# Mutating an antibody Fv against a rhodanese domain-containing protein

The starting design is an antibody Fv modelled against a largely helical surface of a rhodanese domain-containing protein from Bacteroidota.

Target: MKFISPKELKALIDSKTDFILIDTREPEKYEACHISGAVSMPQLQLPSMLNKIDPKKKIIIYCIYGIKSEQVYIYLKDKLKIKDLSILEGGIYQYAMEIDQGMAV

Starting design: VH: EVQLVQSGAEVKKPGSSVKVSCKASGGTSDYYIVSWVRQAPGQGLEWMGAITSSDDIINYAQKFQGRVTITADESTSTAYMELSSLRSEDTAVYYCAREEFFGDYFEYWGQGTLVTVSS VL: NFMLTQPHSVSESPGKTVTISCTRSSGNNYRLYYQWYQQRPGSAPTTVIYENDKRPSGVPDRFSGSIDSSSNSASLTISGLKTEDEADYYCQSYLSFVRGYVFGGGTKLTVL

Predicted starting complex, target first:
Amino acid sequence: MKFISPKELKALIDSKTDFILIDTREPEKYEACHISGAVSMPQLQLPSMLNKIDPKKKIIIYCIYGIKSEQVYIYLKDKLKIKDLSILEGGIYQYAMEIDQGMAV
Amino acid sequence: EVQLVQSGAEVKKPGSSVKVSCKASGGTSDYYIVSWVRQAPGQGLEWMGAITSSDDIINYAQKFQGRVTITADESTSTAYMELSSLRSEDTAVYYCAREEFFGDYFEYWGQGTLVTVSS
Amino acid sequence: NFMLTQPHSVSESPGKTVTISCTRSSGNNYRLYYQWYQQRPGSAPTTVIYENDKRPSGVPDRFSGSIDSSSNSASLTISGLKTEDEADYYCQSYLSFVRGYVFGGGTKLTVL
Repeated sequence: MKFISPKELKALIDSKTDFILIDTREPEKYEACHISGAVSMPQLQLPSMLNKIDPKKKIIIYCIYGIKSEQVYIYLKDKLKIKDLSILEGGIYQYAMEIDQGMAV
Repeated sequence: EVQLVQSGAEVKKPGSSVKVSCKASGGTSDYYIVSWVRQAPGQGLEWMGAITSSDDIINYAQKFQGRVTITADESTSTAYMELSSLRSEDTAVYYCAREEFFGDYFEYWGQGTLVTVSS
Repeated sequence: NFMLTQPHSVSESPGKTVTISCTRSSGNNYRLYYQWYQQRPGSAPTTVIYENDKRPSGVPDRFSGSIDSSSNSASLTISGLKTEDEADYYCQSYLSFVRGYVFGGGTKLTVL
């Protein structure tokens, strides 16, 4: 199971690295605030959204605290042959704390 | 609706092994987790380990690592738990419990299987 | 790994309110998801609270759950106590199937 820190994610965003950032929280939380460039794919809807995920891309998933993301990670690895999948450590909560304190998480 | 039916009670000698089955009937979920939880007489619940329905991911509690083996047979909708090197302290009721992979709680429980370890 | 500590027993009269605590040991992530199970004698457990404060369908709204984010603790509150609520209650905290599941030691609720 692979993790990425908030600082590492910020660096990828700032360098405009080609990757997919997936917000697995409920749609209401995504609409209220989300990490720049994140795509909304709520965990309960993931089974119907698998065809929207390119497994050849670098993929980073996040939830509120990085906890539910572990089961999402297992699910996506099982259902898709993703080469480069990572979990944002501490989720959007930790990202807000360390990187963007203006976020209303 | 899902029903979990476990194999019957067993009496075992110290040093032997026991294999308990948990058969699911009903329901439409194709990806779920089966956990094994035991309860010694007069004691609390203790998680032993779990397996996904496709048997591709297995996790054991550290206390049971090396003595417990959990398997699943998708074709019969049956999960198994085998506990080896039995001791008197392993006398307990053994439950299987099932949750949807994203379901967030143990929605279904088996009836329990009493395993008695005595000389 | 961590432990969950519950009081061994609590008692209260019918119609009253009881709160059962569940405290996690130190040194872990502060934000976890807590579940609560009811077990009557001779029966398998059933879930009464999941994800801290959610009720499965069919669980009365007199069962409620809460967390104290500053103290690594969770609580089950049962209001309007009925004699049928007399049971053992277990808290459980899990993060994912990968991290495993941890149960508290259980609390015997007596309704006098």

Binder residues are marked VH or VL and numbered sequentially along each chain. VH F101 and F102, in CDR-H3, together cover target Q43, Q71, V72 and Y75, while VH Y31 meets target Y75 and VH I57 meets target I74. VL R31 and Y33 lie against target Y65, I67 and K68, and salt bridges join VL E51 to target K68 and VL R99 to target E70.

However plausible, all structures and binding effects here are computed, not measured. Each trial mutates the template, the best design so far, and only an improvement is carried forward.

## Trial 1: VH F101->V

Would VH F101->V raise or lower binding relative to the template?

Prediction: Lower it sharply, most likely. The phenylalanine rests on target Q71 and Y75, and its backbone hydrogen-bonds to that glutamine. Valine only grazes target Y75, so it seems too short to fill the site.

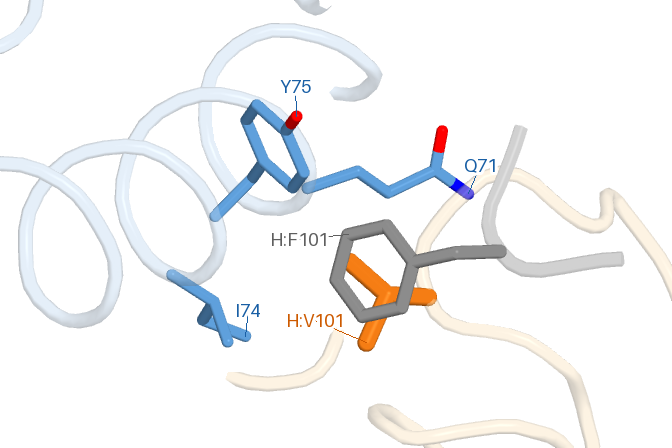
VH F101->V beside target Q71, I74 and Y75, with the old side chain gray, the new one orange and target residues blue. In every panel, a dashed line is a polar contact in that particular model; the text counts only contacts that most of the models share.

## Trial 2: VH I33->V

What is the expected outcome of VH I33->V?

Prediction: Probably weaker binding. This CDR-H1 isoleucine brushes target Q71, whereas valine makes no lasting contact. VL V98 also leaves target I74, suggesting an indirect effect on neighbouring loops.

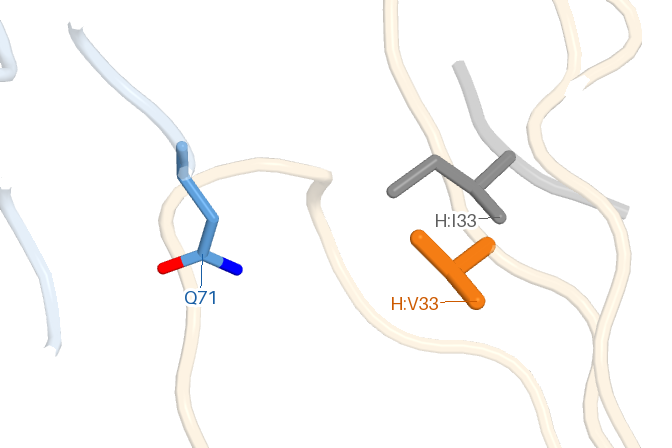
VH I33->V near target Q71.

## Trial 3: VH Y31->V

Is VH Y31->V any cause for concern?

Prediction: Yes, binding should worsen. Valine still touches target Y75 and adds target D78, but VH F101 loses its backbone hydrogen bond to target Q71. A small branched side chain is probably a poor substitute for a broad ring.

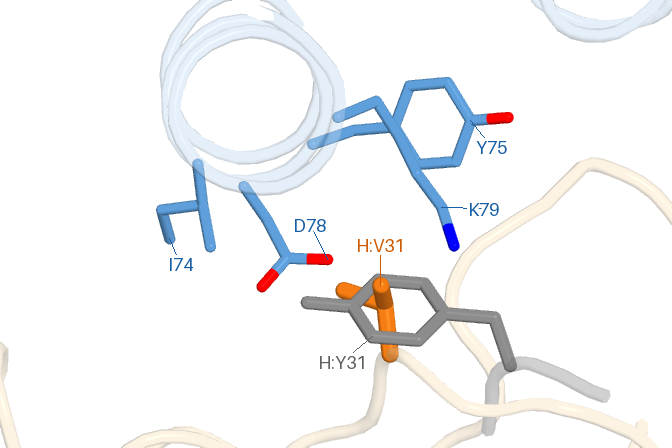
VH Y31->V with target I74, Y75, D78 and K79.

## Trial 4: VL N29->D

Does binding rise after VL N29->D?

Prediction: No, it stays about level. This CDR-L1 asparagine only skims target I67, and aspartate holds no contact. The position appears peripheral enough to accept a negative charge.

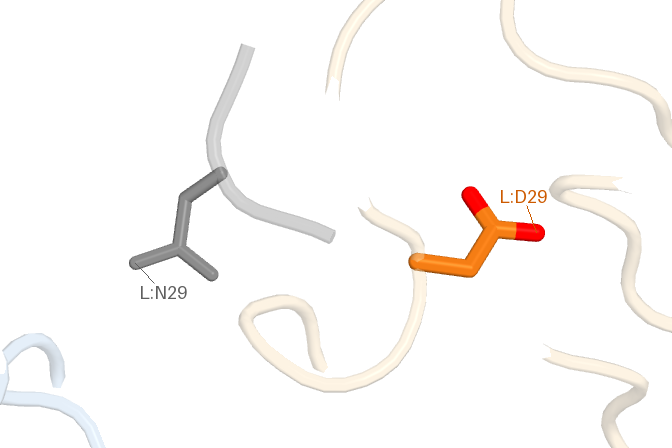
VL N29->D, with the old binder laid onto the new pose and no target residue close enough to draw.

## Trial 5: VH D55->A

Does binding come through VH D55->A intact?

Prediction: Yes, and it improves, making this the new template. Neither residue keeps a target contact, so contacts do not explain the gain. Removing an acid from CDR-H2 may ease repulsion, since neighbouring VH D56 sits near target D78.

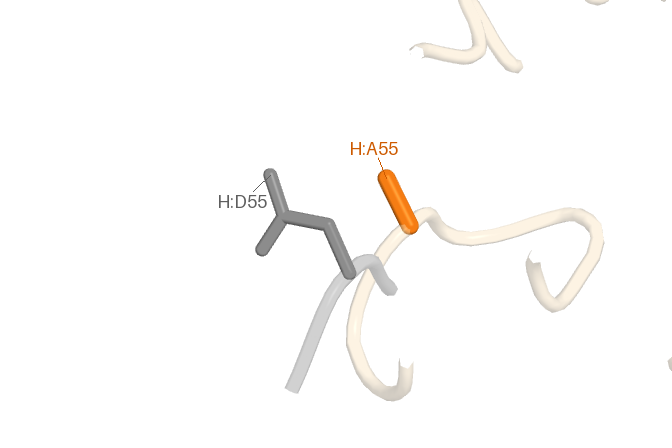
VH D55->A, with no target residue close enough to draw.

## Trial 6: VH I33->H + VL E51->Y

Would VH I33->H + VL E51->Y make binding worse or better?

Prediction: Better, and both mutations join the template. In CDR-L2, tyrosine replaces the salt bridge to target K68 with a hydrogen bond and packing, which may suit lysine's charged tip and long hydrocarbon stem. VH H33 makes no lasting contact.

The binder also shifts: VH Y31 gains a hydrogen bond to target D78, and the VH F101 backbone switches its bond from target Q71 to Q43. Neither mutation can be credited alone.

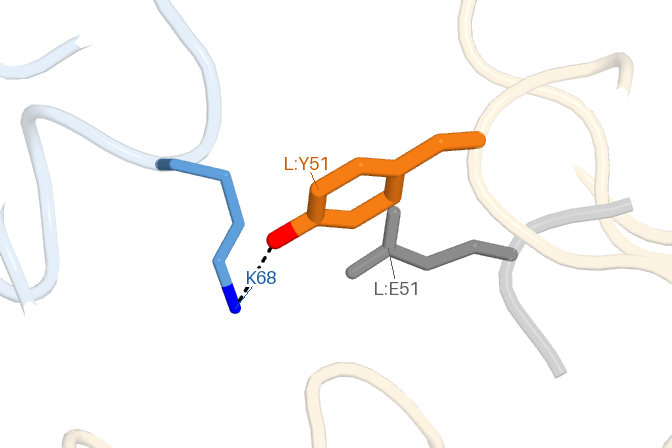
VL E51->Y beside target K68.

## Trial 7: VH F102->P + VH Y105->N

Would VH F102->P + VH Y105->N be expected to raise or lower binding?

Prediction: Lower it greatly. Proline keeps the phenylalanine's contacts with target Q43 and P47 but loses target Y75, while asparagine gives up the tyrosine's contact with target L44. Proline picks up that leucine and a backbone hydrogen bond, apparently too little to replace two aromatic rings.

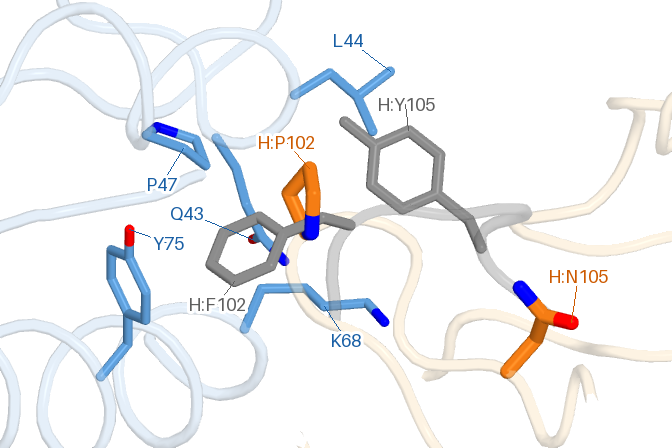
VH F102->P + VH Y105->N with target Q43, L44, P47, K68 and Y75.

## Trial 8: VH F101->N + VL R31->G

What should we expect from VH F101->N + VL R31->G?

Prediction: Probably much weaker binding. Asparagine loses the phenylalanine's hold on target Q43, Q71 and I74. The arginine spans target Y65, I67, E89 and G90, forming a salt bridge with the glutamate, whereas glycine scarcely reaches target Y65. Either loss could account for the drop.

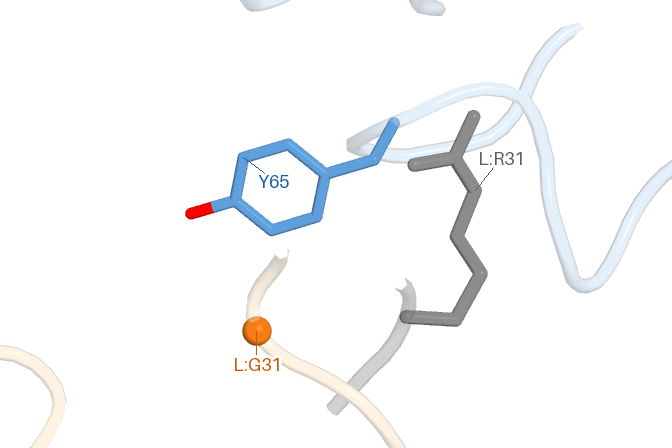
VL R31->G near target Y65, with the old binder laid onto the new pose.

## Trial 9: VH Y31->F

Is VH Y31->F any cause for concern?

Prediction: No, it seems to leave binding about the same. Phenylalanine loses the hydrogen bond to target D78 but still lies against target Y75, D78 and K79. Together with the earlier valine, this suggests the ring matters more than the hydroxyl.

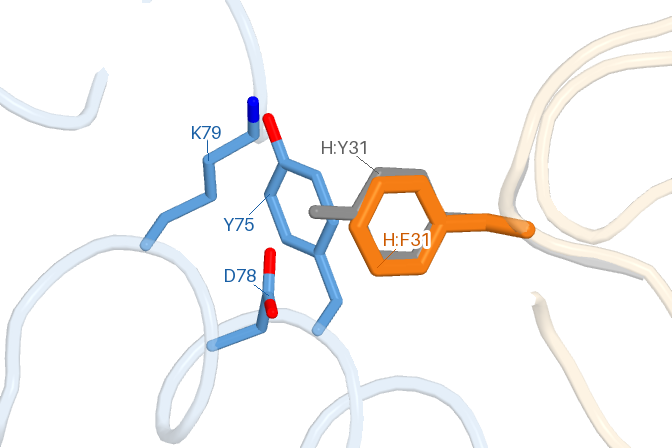
VH Y31->F with target Y75, D78 and K79.

## Trial 10: VH I58->T + VH G103->S

Does binding rise after VH I58->T + VH G103->S?

Prediction: No, it falls steeply. VH position 58 holds no target contact either way, and serine loses the glycine's light touch on target L44. The binder moves, and VH F101 leaves target I74. Glycine may permit a CDR-H3 shape that serine disfavors, though the threonine could also contribute.

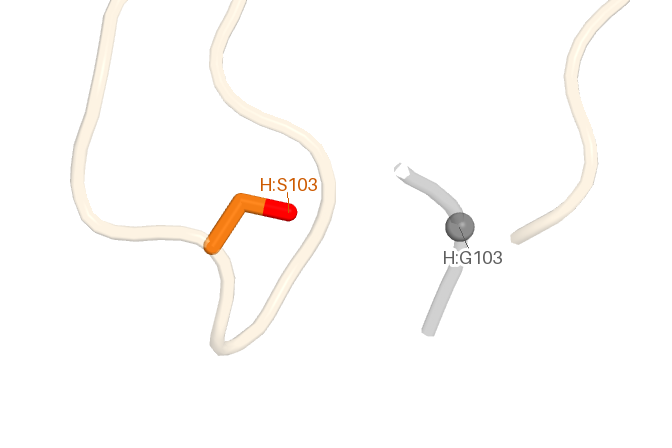
VH G103->S, with the old binder laid onto the new pose and no target residue close enough to draw.

## Trial 11: VH F101->N + VL L32->N

Does binding come through VH F101->N + VL L32->N intact?

Prediction: No, it weakens greatly. In the template, the phenylalanine engages target Q43, Q71 and I74, while the leucine just brushes target Y65. The variant cannot be placed reliably, so its contacts are unknown, but losing the ring is a plausible cause.

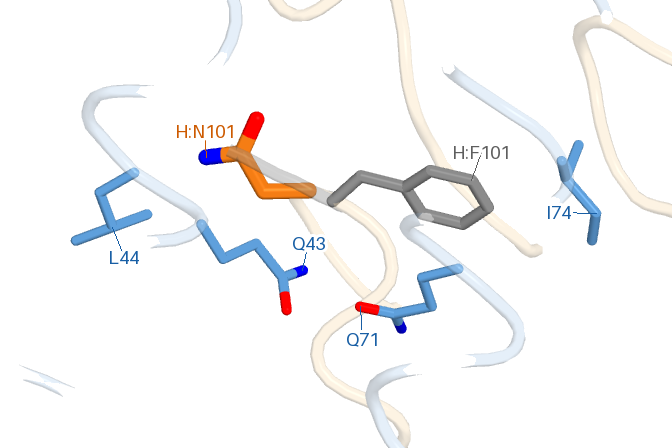
VH F101->N with target Q43, L44, Q71 and I74, the variant laid onto the template's pose.

## Trial 12: VH I57->Y + VH G103->S

Would VH I57->Y + VH G103->S make binding worse or better?

Prediction: Worse. Tyrosine meets target I74 as isoleucine does, and serine again loses the faint contact with target L44. Both variants carrying this serine shift and draw VH F101 off target I74, which implicates it without isolating it.

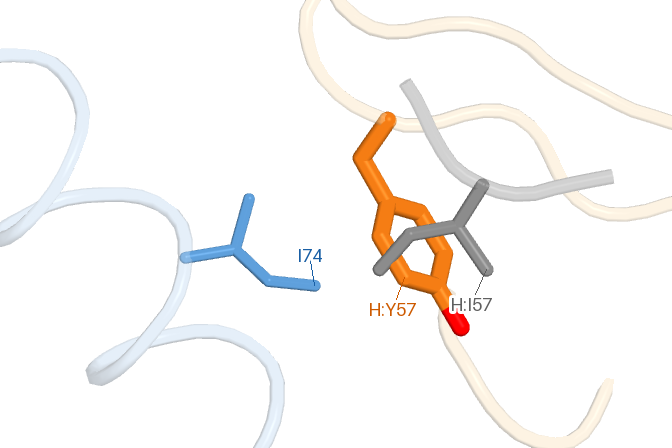
VH I57->Y beside target I74.

## Trial 13: VH Y105->R + VL V98->K

Would VH Y105->R + VL V98->K raise or lower binding?

Prediction: Lower it substantially, most likely. The tyrosine's packing against target L44 and the valine's backbone hydrogen bond to target E70 both disappear as the binder moves. Neither new positive charge finds a steady target partner, so little seems to offset those losses.

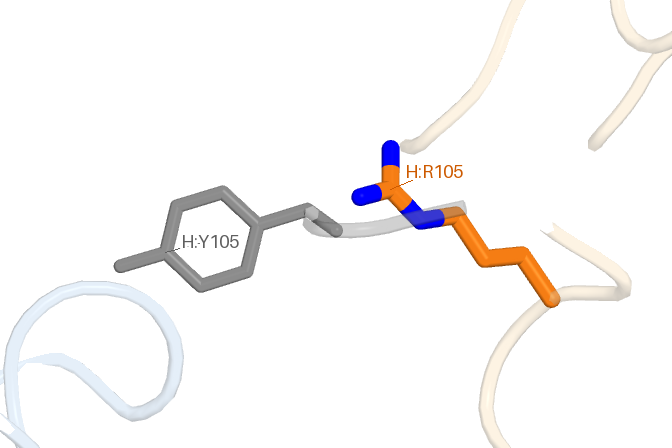
VH Y105->R, with the old binder laid onto the new pose and no target residue close enough to draw.

## Trial 14: VH S54->T + VH E99->I

What is the expected outcome of VH S54->T + VH E99->I?

Prediction: Probably far weaker binding. Threonine adds only a glancing contact with target D78. The glutamate forms a salt bridge with target K68 and a hydrogen bond with target Q71, and nonpolar isoleucine supplies neither. That loss, with the accompanying rearrangement of VH F101, is the likelier cause.

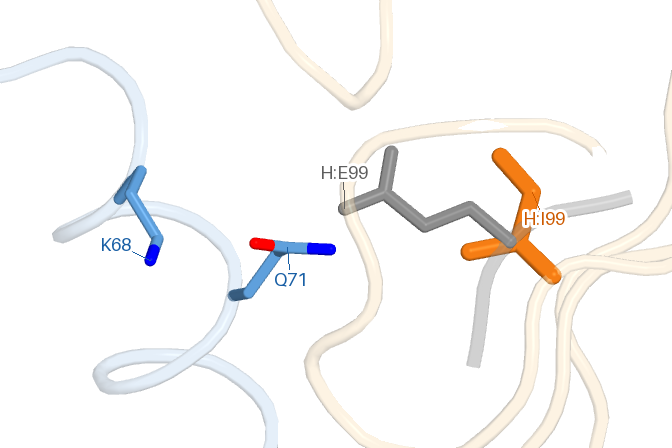
VH E99->I with target K68 and Q71.

## Trial 15: VH T52->N

Is VH T52->N any cause for concern?

Prediction: Yes, binding should worsen greatly. Both residues only skim target I74 from CDR-H2. Elsewhere, VL F97 leaves target I67 and VL R31 gains target Y93, but these changes do not readily explain so large a drop.

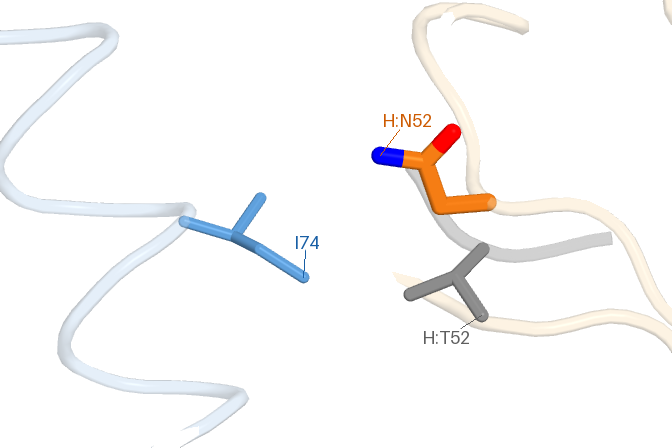
VH T52->N near target I74.

## Trial 16: VH E99->I + VH F101->N

Does binding rise after VH E99->I + VH F101->N?

Prediction: No, it falls sharply. The glutamate's polar links to target K68 and Q71 vanish, as do the phenylalanine's contacts with target Q43, Q71 and I74. In the shifted complex, target K68 loses its hydrogen bond to VL Y51, and its new salt bridge with VH D104 appears unable to compensate.

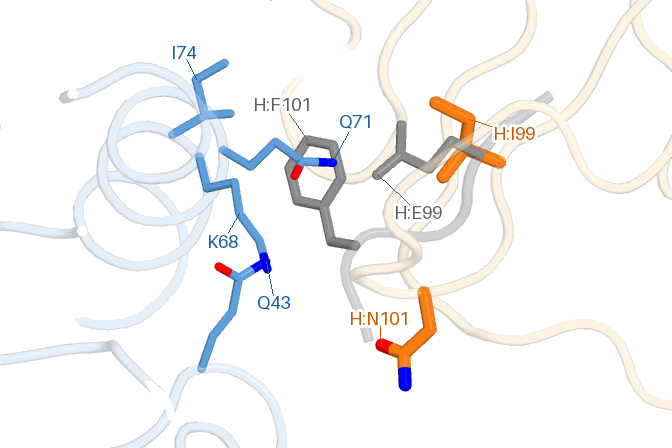
VH E99->I + VH F101->N with target Q43, K68, Q71 and I74.

## The final design: VH I33->H + VH D55->A + VL E51->Y

The best design is the template from trial 6, predicted to bind far better than the start, with a confidently modelled interface.

Final design: VH: EVQLVQSGAEVKKPGSSVKVSCKASGGTSDYYHVSWVRQAPGQGLEWMGAITSSADIINYAQKFQGRVTITADESTSTAYMELSSLRSEDTAVYYCAREEFFGDYFEYWGQGTLVTVSS VL: NFMLTQPHSVSESPGKTVTISCTRSSGNNYRLYYQWYQQRPGSAPTTVIYYNDKRPSGVPDRFSGSIDSSSNSASLTISGLKTEDEADYYCQSYLSFVRGYVFGGGTKLTVL

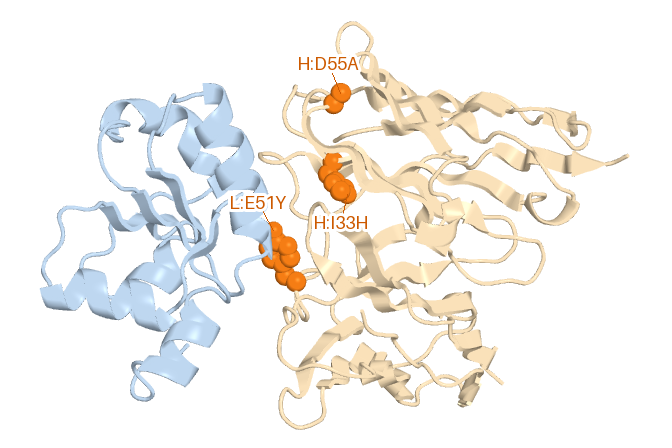
The whole final complex, with the target pale blue, the binder pale orange and side chains that differ from the start as orange spheres.

## What this target wants from a binder

The predictions favor an aromatic CDR-H3: VH F101 on target Q71 and I74, VH F102 on target Q43, P47 and Y75, and VH Y105 on target L44. They also favor a ring, tyrosine or phenylalanine, at VH position 31.

Around target K68, they favor an acid at VH position 99 and tyrosine at VL position 51, the latter tested only alongside VH H33. VL R31 pairs with target E89, and the backbones of VL F97 and V98 hydrogen-bond to target E70. Of all these preferences, only those at VH positions 31 and 101 have support from single mutations.

The predictions argue against shrinking the aromatic side chains, restoring the acid at VH position 55, or adding positive charges at VH position 105 and VL position 98 together. They also favor keeping VH T52 and probably VH G103, and avoiding valine at VH position 33, even though these positions hardly touch the target.